# Changing an antibody Fv against an Agarivorans lipocalin-domain protein

Our target is a lipocalin/cytosolic fatty-acid binding domain-containing protein from Agarivorans: MGVASSSATQLQCLGTEPFWGLDVEGGVIQYSDIDDNITMFELKEKLASINHTNRWIIQGADSKEGKITISLSKTEQCSDDMSDFAYEYDVTFAMGENAYSGCCNRIKN

Our starting Fv, numbered sequentially along each chain, is: VH: QVQLVQSGAEVKKPGASVKVSCKAFGYSFLINLIHWVRQAPGQGLEWVGWIMPRMGVTNYAQKFQGRVTMTRDTSISTAYMELSRLRSDDTAVYYCARFNFKYGEFKIWGQGTMVTVSS VL: DIQMTQSPSSVSASVGDRVTIACRASESIGNVLNWYQQRPGKAPQLLIYAADKLDSGVPSRFSGSGSGTDFTLTINSLQPEDFATYYCQQWVKGRSTFGGGTKLEIK

Co-folded model of the target and the binder:
């Protein structure tokens, strides 16, 4: 039985005040906070906007019926407020009782 | 458990370059910024800059802009700082430190790497 | 970059004394000001974050105060292990600077 190498993370996201990470790769959505607490969701849907080619909704669920709903927009100018780097995507997501916003890039190995 | 381990001391001549490594253990390398801070003998702490391991984004103190390059290799959880065109006043201990984002505090520090620049 | 002015540059004190160290920012940094203790030959250790919050494991004789541009670190009832150098550090808009340090010496 062989073990296949998985490819690099497809989408990496961050927020800065407060800091969080969100990674979407291989059907898995992983949220992490600054203290290394990790929450995992199975990707259920990725829906492109009917109206525009640069907007998506990504939906995921965990084993306890927890849900994550991600709104993603490709803007090429998202700022982390810490550097001069311009990120490809703006992201907003809801998880539990909170909403989060930040920036993402696509990552290839 | 959580720690940063740096490469060993370096002796360099003026005009050369030095590359210091900082390997992370016990936490997810991608989550936090890695900062570099130096201290010349008998002097205070001086912030050099940071790298975001997740995407390789960097930010440098103005004093070092153009001479410092920070990189990382995520496959081995290692950050690097390279300083070029060394001068004798670059003689210092170079620390890496893990950023605890919320208030910019540095709770986890590497052990330091002494870089000596002499003729 | 924001300049951090730390005073005094050194202070001589006795065990049991109260010591106050000041740090002033060249422009407002809100409460994003951290304090470190450094013993000779060692990496700095975090004492206070967000101006007035003690890091875990730090003795309660240490306290911080201030906001905006003026900040202080206070050590109540100085102990022999407190003889070290102290630094303030700010973080605003993705950039950091340290104060020049205050060396605390036994009298």

Nothing here is measured at the bench; all structures and effects on binding are computed.

## Round 1: heavy-chain S28N + R54N + F101L

We begin with heavy-chain S28N + R54N + F101L; relative to the start, our reference, predicted binding deteriorates sharply. In the reference, S28 grazes target D36, R54 forms a salt bridge with target D23, and F101 rests against target F19 and I34. The variant cannot be placed reliably on the target, and we cannot single out a cause.

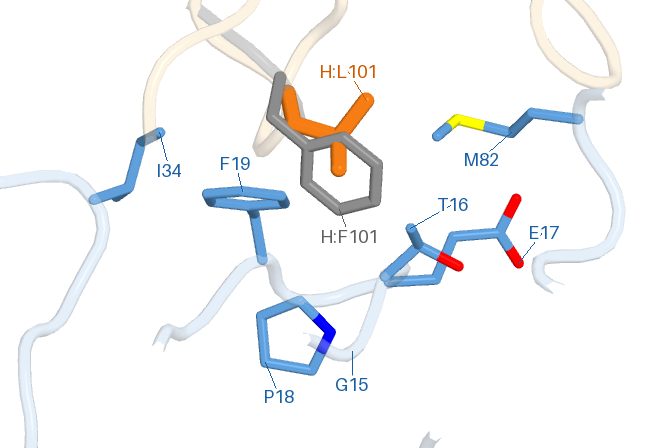
Heavy-chain F101L, with the old side chain gray, the new one orange, and target residues including F19, I34 and M82 blue. Dashes in these pictures mark polar contacts in a single prediction; some don't hold up in repeat predictions, and the text doesn't count them.

## Round 2: heavy-chain W50V + R54Y

Given heavy-chain W50V + R54Y, modelled binding drops steeply. The broad ring of W50 covers target M82 and S83. Valine is much smaller, and tyrosine lacks the charge that pairs R54 with target D23. Either loss could matter, but the new geometry is too uncertain to tell.

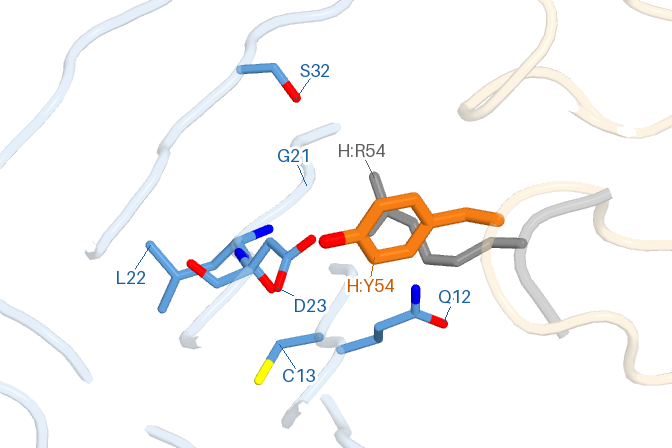
Heavy-chain R54Y beside target Q12, G21 and D23.

## Round 3: heavy-chain V57D

As a result of heavy-chain V57D, much predicted affinity is lost. V57, in CDR-H2, lies against target F85. No dependable structure emerges for the variant, but a likely explanation is the cost of taking a charged group out of water and setting it against a nonpolar ring.

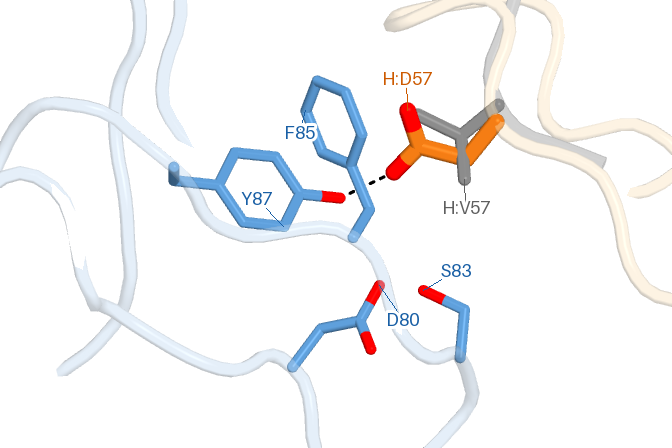
Heavy-chain V57D near target D80, F85 and Y87.

## Round 4: heavy-chain Y27R + N59Q + light-chain G94D

Next come heavy-chain Y27R + N59Q + light-chain G94D; against the reference, computed binding deteriorates greatly. Heavy-chain N59 normally hydrogen-bonds to the backbone of target M82, and the longer glutamine might spoil that fit. Heavy-chain Y27 only brushes target D36, and light-chain G94 skims target D81 and M82. The new contacts remain unresolved.

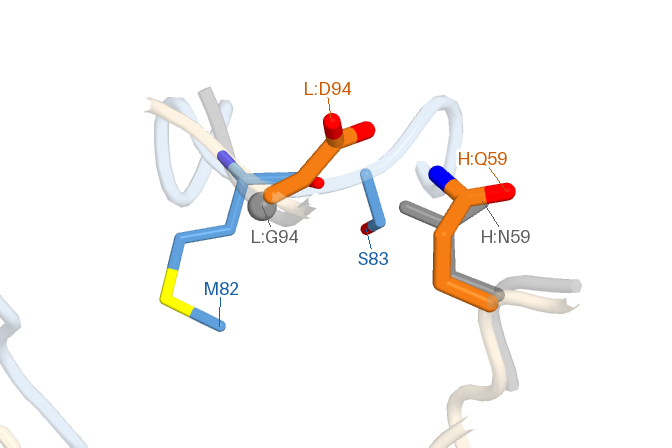
Light-chain G94D + heavy-chain N59Q with target M82 and S83.

## Round 5: heavy-chain R54N

Predicted binding, given heavy-chain R54N alone, drops. This CDR-H2 arginine leans on target Q12 and pairs with target D23, whereas asparagine only grazes target Q12, C13 and L14. The backbone of heavy-chain S28 gains a hydrogen bond to target D36, apparently too little to compensate. We can infer that arginine's reach and charge matter here.

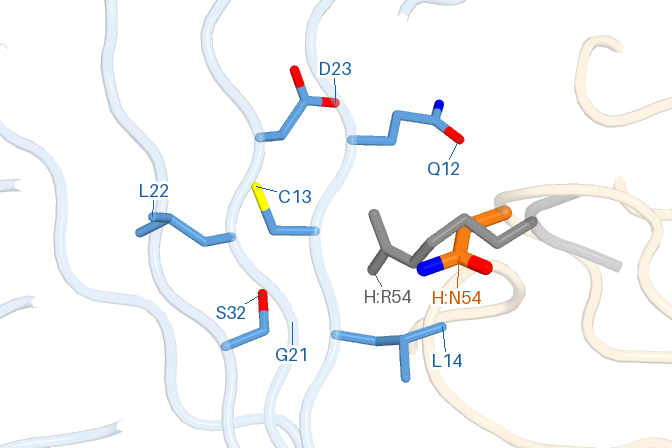
Heavy-chain R54N among target Q12, C13, L14 and D23.

## Round 6: heavy-chain L33P + V57G

With heavy-chain L33P + V57G, a great deal of expected affinity is lost. Glycine removes the side chain that meets target F85, while proline may distort CDR-H1 where L33 lightly touches target M82. Without a trustworthy bound arrangement, both explanations stay tentative.

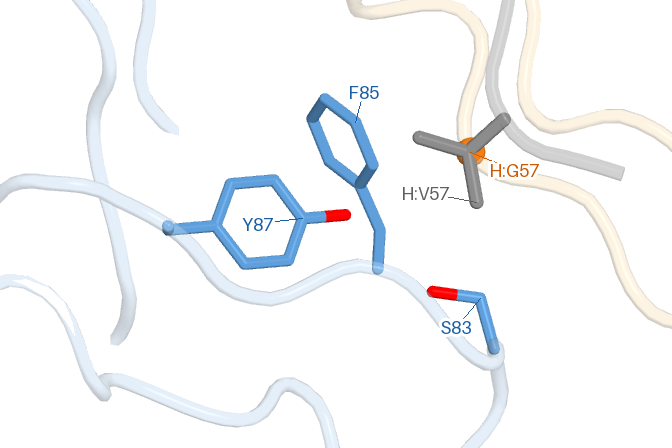
Heavy-chain V57G near target S83, F85 and Y87.

## Round 7: heavy-chain R54Y + light-chain G94N

Now take heavy-chain R54Y + light-chain G94N; modelled binding deteriorates severely. Again we give up the charge facing target D23, this time while adding a side chain near target D81 and M82. The complex is too uncertain to reveal what either new residue does.

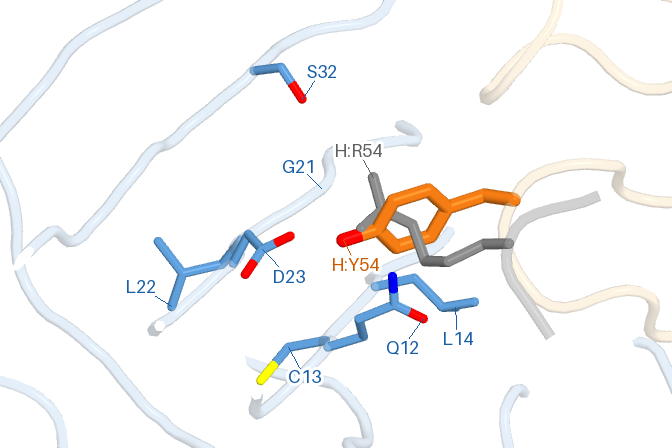
Heavy-chain R54Y with target Q12, L14 and D23.

## Round 8: light-chain K93R

Given light-chain K93R, computed binding stays about level. Both side chains are long and positive, and both merely skim target D81 and M82 from CDR-L3. Elsewhere, heavy-chain S28 gains a backbone hydrogen bond to target D36 and heavy-chain I31 meets target I34, without evident benefit. We keep the lysine.

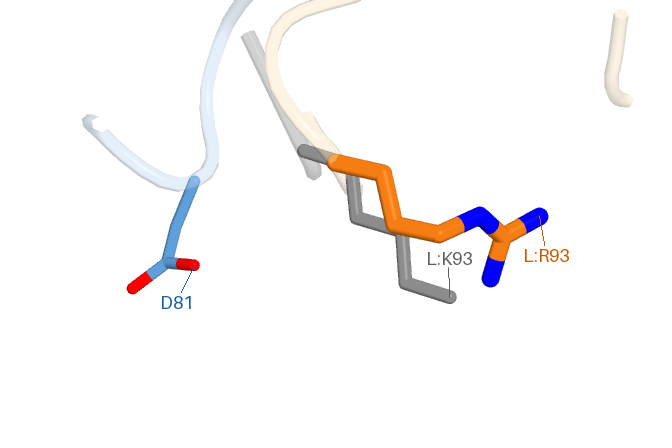
Light-chain K93R beside target D81.

## Round 9: heavy-chain I31G + M52H + F101L

As a result of heavy-chain I31G + M52H + F101L, predicted affinity is lost. In the reference, I31 sits against target S32 and D36, M52 against target L14, and F101 against target F19 and I34. Each replacement is smaller or more polar, which suggests poorer packing, though we have no reliable structure to check.

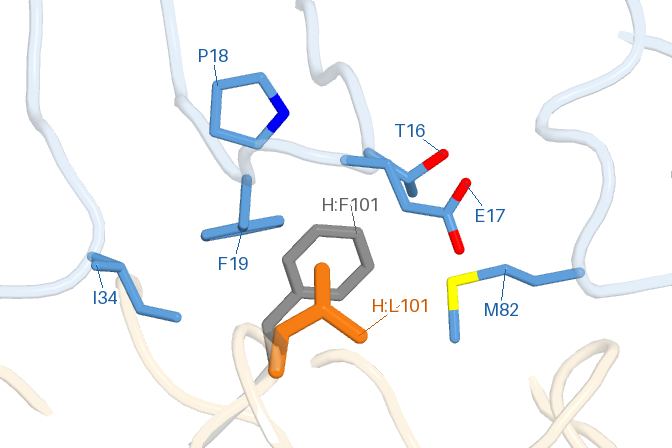
Heavy-chain F101L among target F19, I34 and M82.

## Round 10: heavy-chain G104K

We turn to heavy-chain G104K; relative to the reference, predicted binding improves greatly. The CDR-H3 glycine makes no lasting contact, but lysine reaches target E17, plausibly helped by their opposite charges. Heavy-chain I31 also picks up target I34, while heavy-chain R54 shifts its packing from target Q12 to G21 and hydrogen-bonds to the backbone of target C13. This variant becomes our reference.

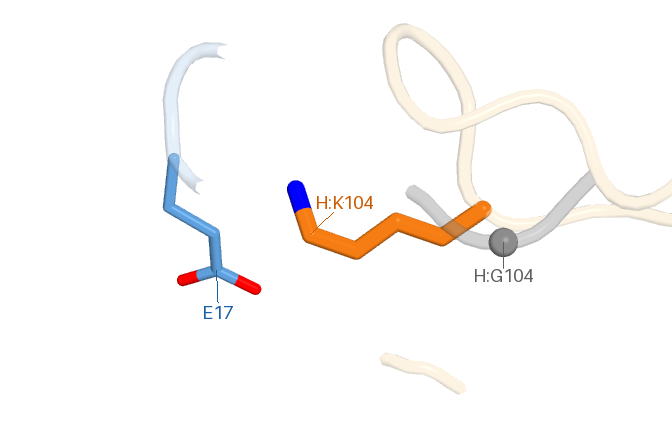
Heavy-chain G104K beside target E17.

## Round 11: heavy-chain K102N + F106L

Modelled binding, given heavy-chain K102N + F106L, rises. Asparagine keeps the contact with target I34 but gives up the salt bridge to target D35, and neither residue at 106 engages the target steadily. The contacts therefore do not explain the gain. We carry both CDR-H3 changes forward.

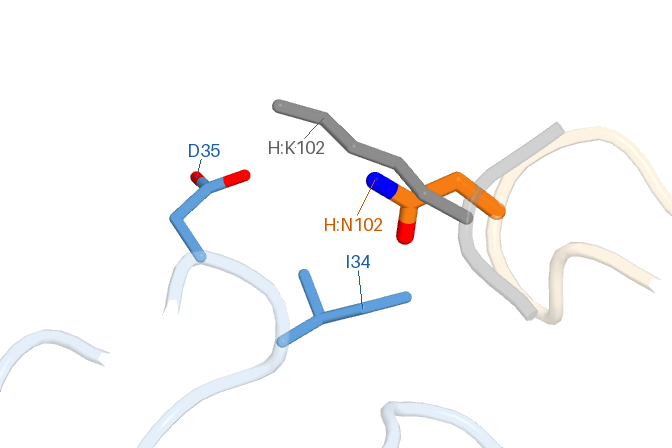
Heavy-chain K102N with target I34 and D35.

## Round 12: heavy-chain S28N + I31M + N102K

Through heavy-chain S28N + I31M + N102K, predicted affinity is gained. In CDR-H1, N28 packs against and hydrogen-bonds to target D36, which serine only grazed. Position 31 moves from target F19, I34 and D36 to target F19, W20 and S32, a partly aromatic surface that may suit flexible methionine. K102 restores the salt bridge to target D35, while heavy-chain F101 loses contact with target T16. We cannot divide the credit, and all three changes enter the reference.

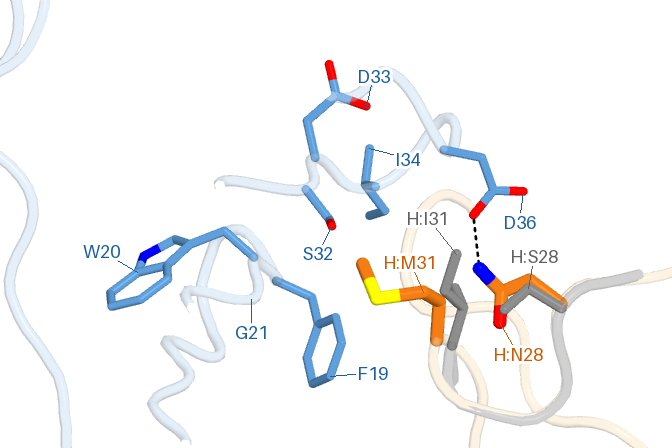
Heavy-chain S28N + I31M near target F19, W20, S32 and D36.

## Round 13: heavy-chain R54H + light-chain K93I

Consider heavy-chain R54H + light-chain K93I; against the reference, computed binding deteriorates sharply. Histidine hydrogen-bonds to target D23 and contacts target Q12, but loses arginine's salt bridge and its bonds to the backbone of target C13 and L22. Heavy-chain N28, L33 and F101 also lose packing. Light-chain 93 stays marginal at target D81 and M82, so suspicion falls on R54H, although it is not isolated.

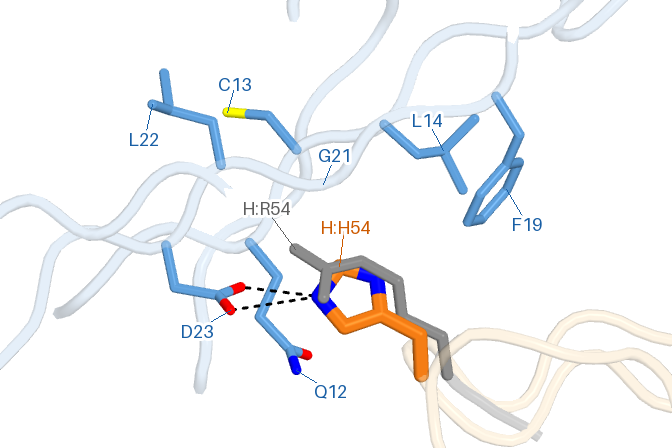
Heavy-chain R54H among target Q12, C13, L22 and D23.

## Round 14: light-chain G94M

Given light-chain G94M, expected binding drops. Methionine packs against target M82, which glycine hardly reaches, so the contacts alone do not explain the decline. Perhaps CDR-L3 needs glycine's small size or backbone freedom. That would also fit the combinations containing light-chain G94D and G94N.

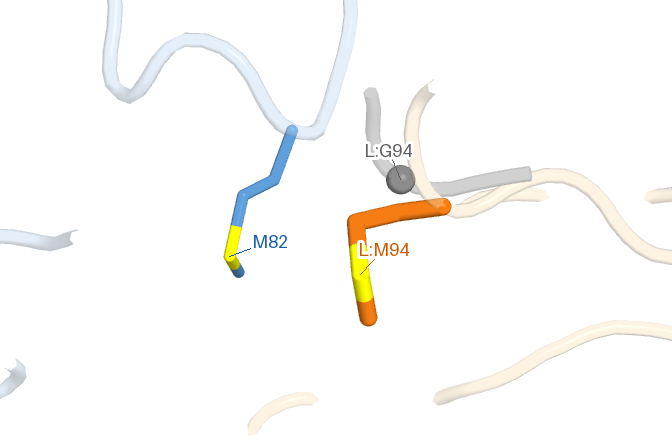
Light-chain G94M beside target M82.

## Round 15: heavy-chain L33G + M55E

As a result of heavy-chain L33G + M55E, much modelled affinity is lost. Glycine gives up target M82. M55 spans target Q12, L14 and Y87, while glutamate keeps only L14, a poor partner for a charge. Heavy-chain M31, W50 and M52 lose packing too. New contacts, from heavy-chain N59 to target S83 and a salt bridge from light-chain R95 to target D84, apparently cannot compensate.

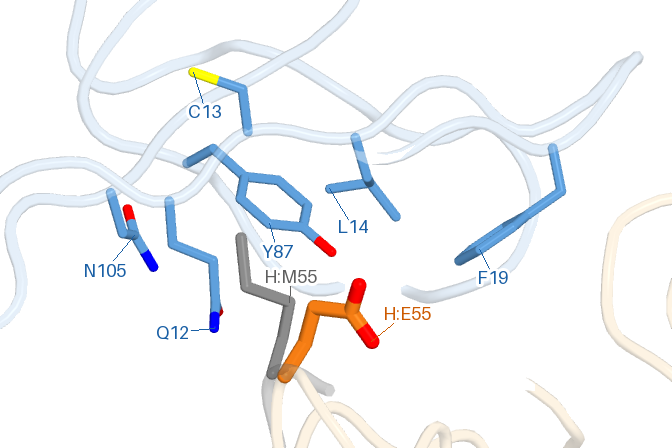
Heavy-chain M55E near target Q12, L14 and Y87.

## Heavy-chain S28N + I31M + G104K + F106L together

The best design in this series is the round 12 variant, which has a confidently modelled interface and is predicted to bind far better than the start: VH: QVQLVQSGAEVKKPGASVKVSCKAFGYNFLMNLIHWVRQAPGQGLEWVGWIMPRMGVTNYAQKFQGRVTMTRDTSISTAYMELSRLRSDDTAVYYCARFNFKYKELKIWGQGTMVTVSS VL: DIQMTQSPSSVSASVGDRVTIACRASESIGNVLNWYQQRPGKAPQLLIYAADKLDSGVPSRFSGSGSGTDFTLTINSLQPEDFATYYCQQWVKGRSTFGGGTKLEIK

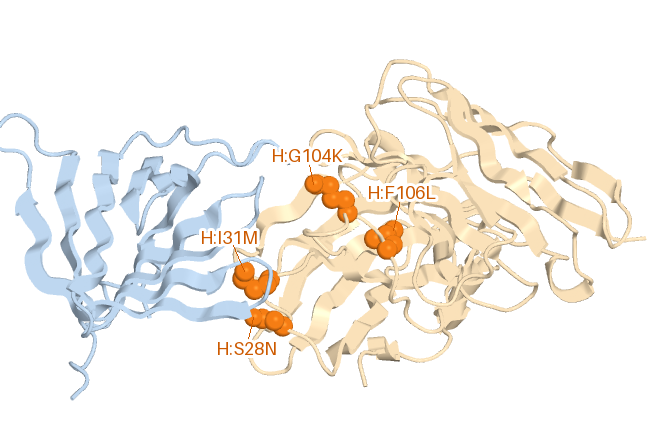
The whole final complex, with the target pale blue, the binder pale orange, and side chains that differ from the start as orange spheres.

So what does this target want? The predictions favor long, positive heavy-chain side chains opposite its acids: R54 at target D23, and K104, which forms a salt bridge with target E17 in the final complex. Single changes support both. Heavy-chain K102 pairs with target D35, but that bridge appears dispensable.

They also favor nonpolar packing. Heavy-chain M52, M55 and V57 cover target L14, Y87 and F85. Heavy-chain L33, W50 and F101 join light-chain W91 around target M82, while heavy-chain M31 and F101 meet target F19. Heavy-chain N28 and N59 supply amides that hydrogen-bond to target D36 and the backbone of target M82, respectively. Most of these positions are never changed alone, so their individual weight is less certain.

Finally, the predictions favor leaving heavy-chain R54 and light-chain G94 in place, keeping acids out of heavy-chain 57 and probably 55, and avoiding smaller side chains where the binder packs against the target.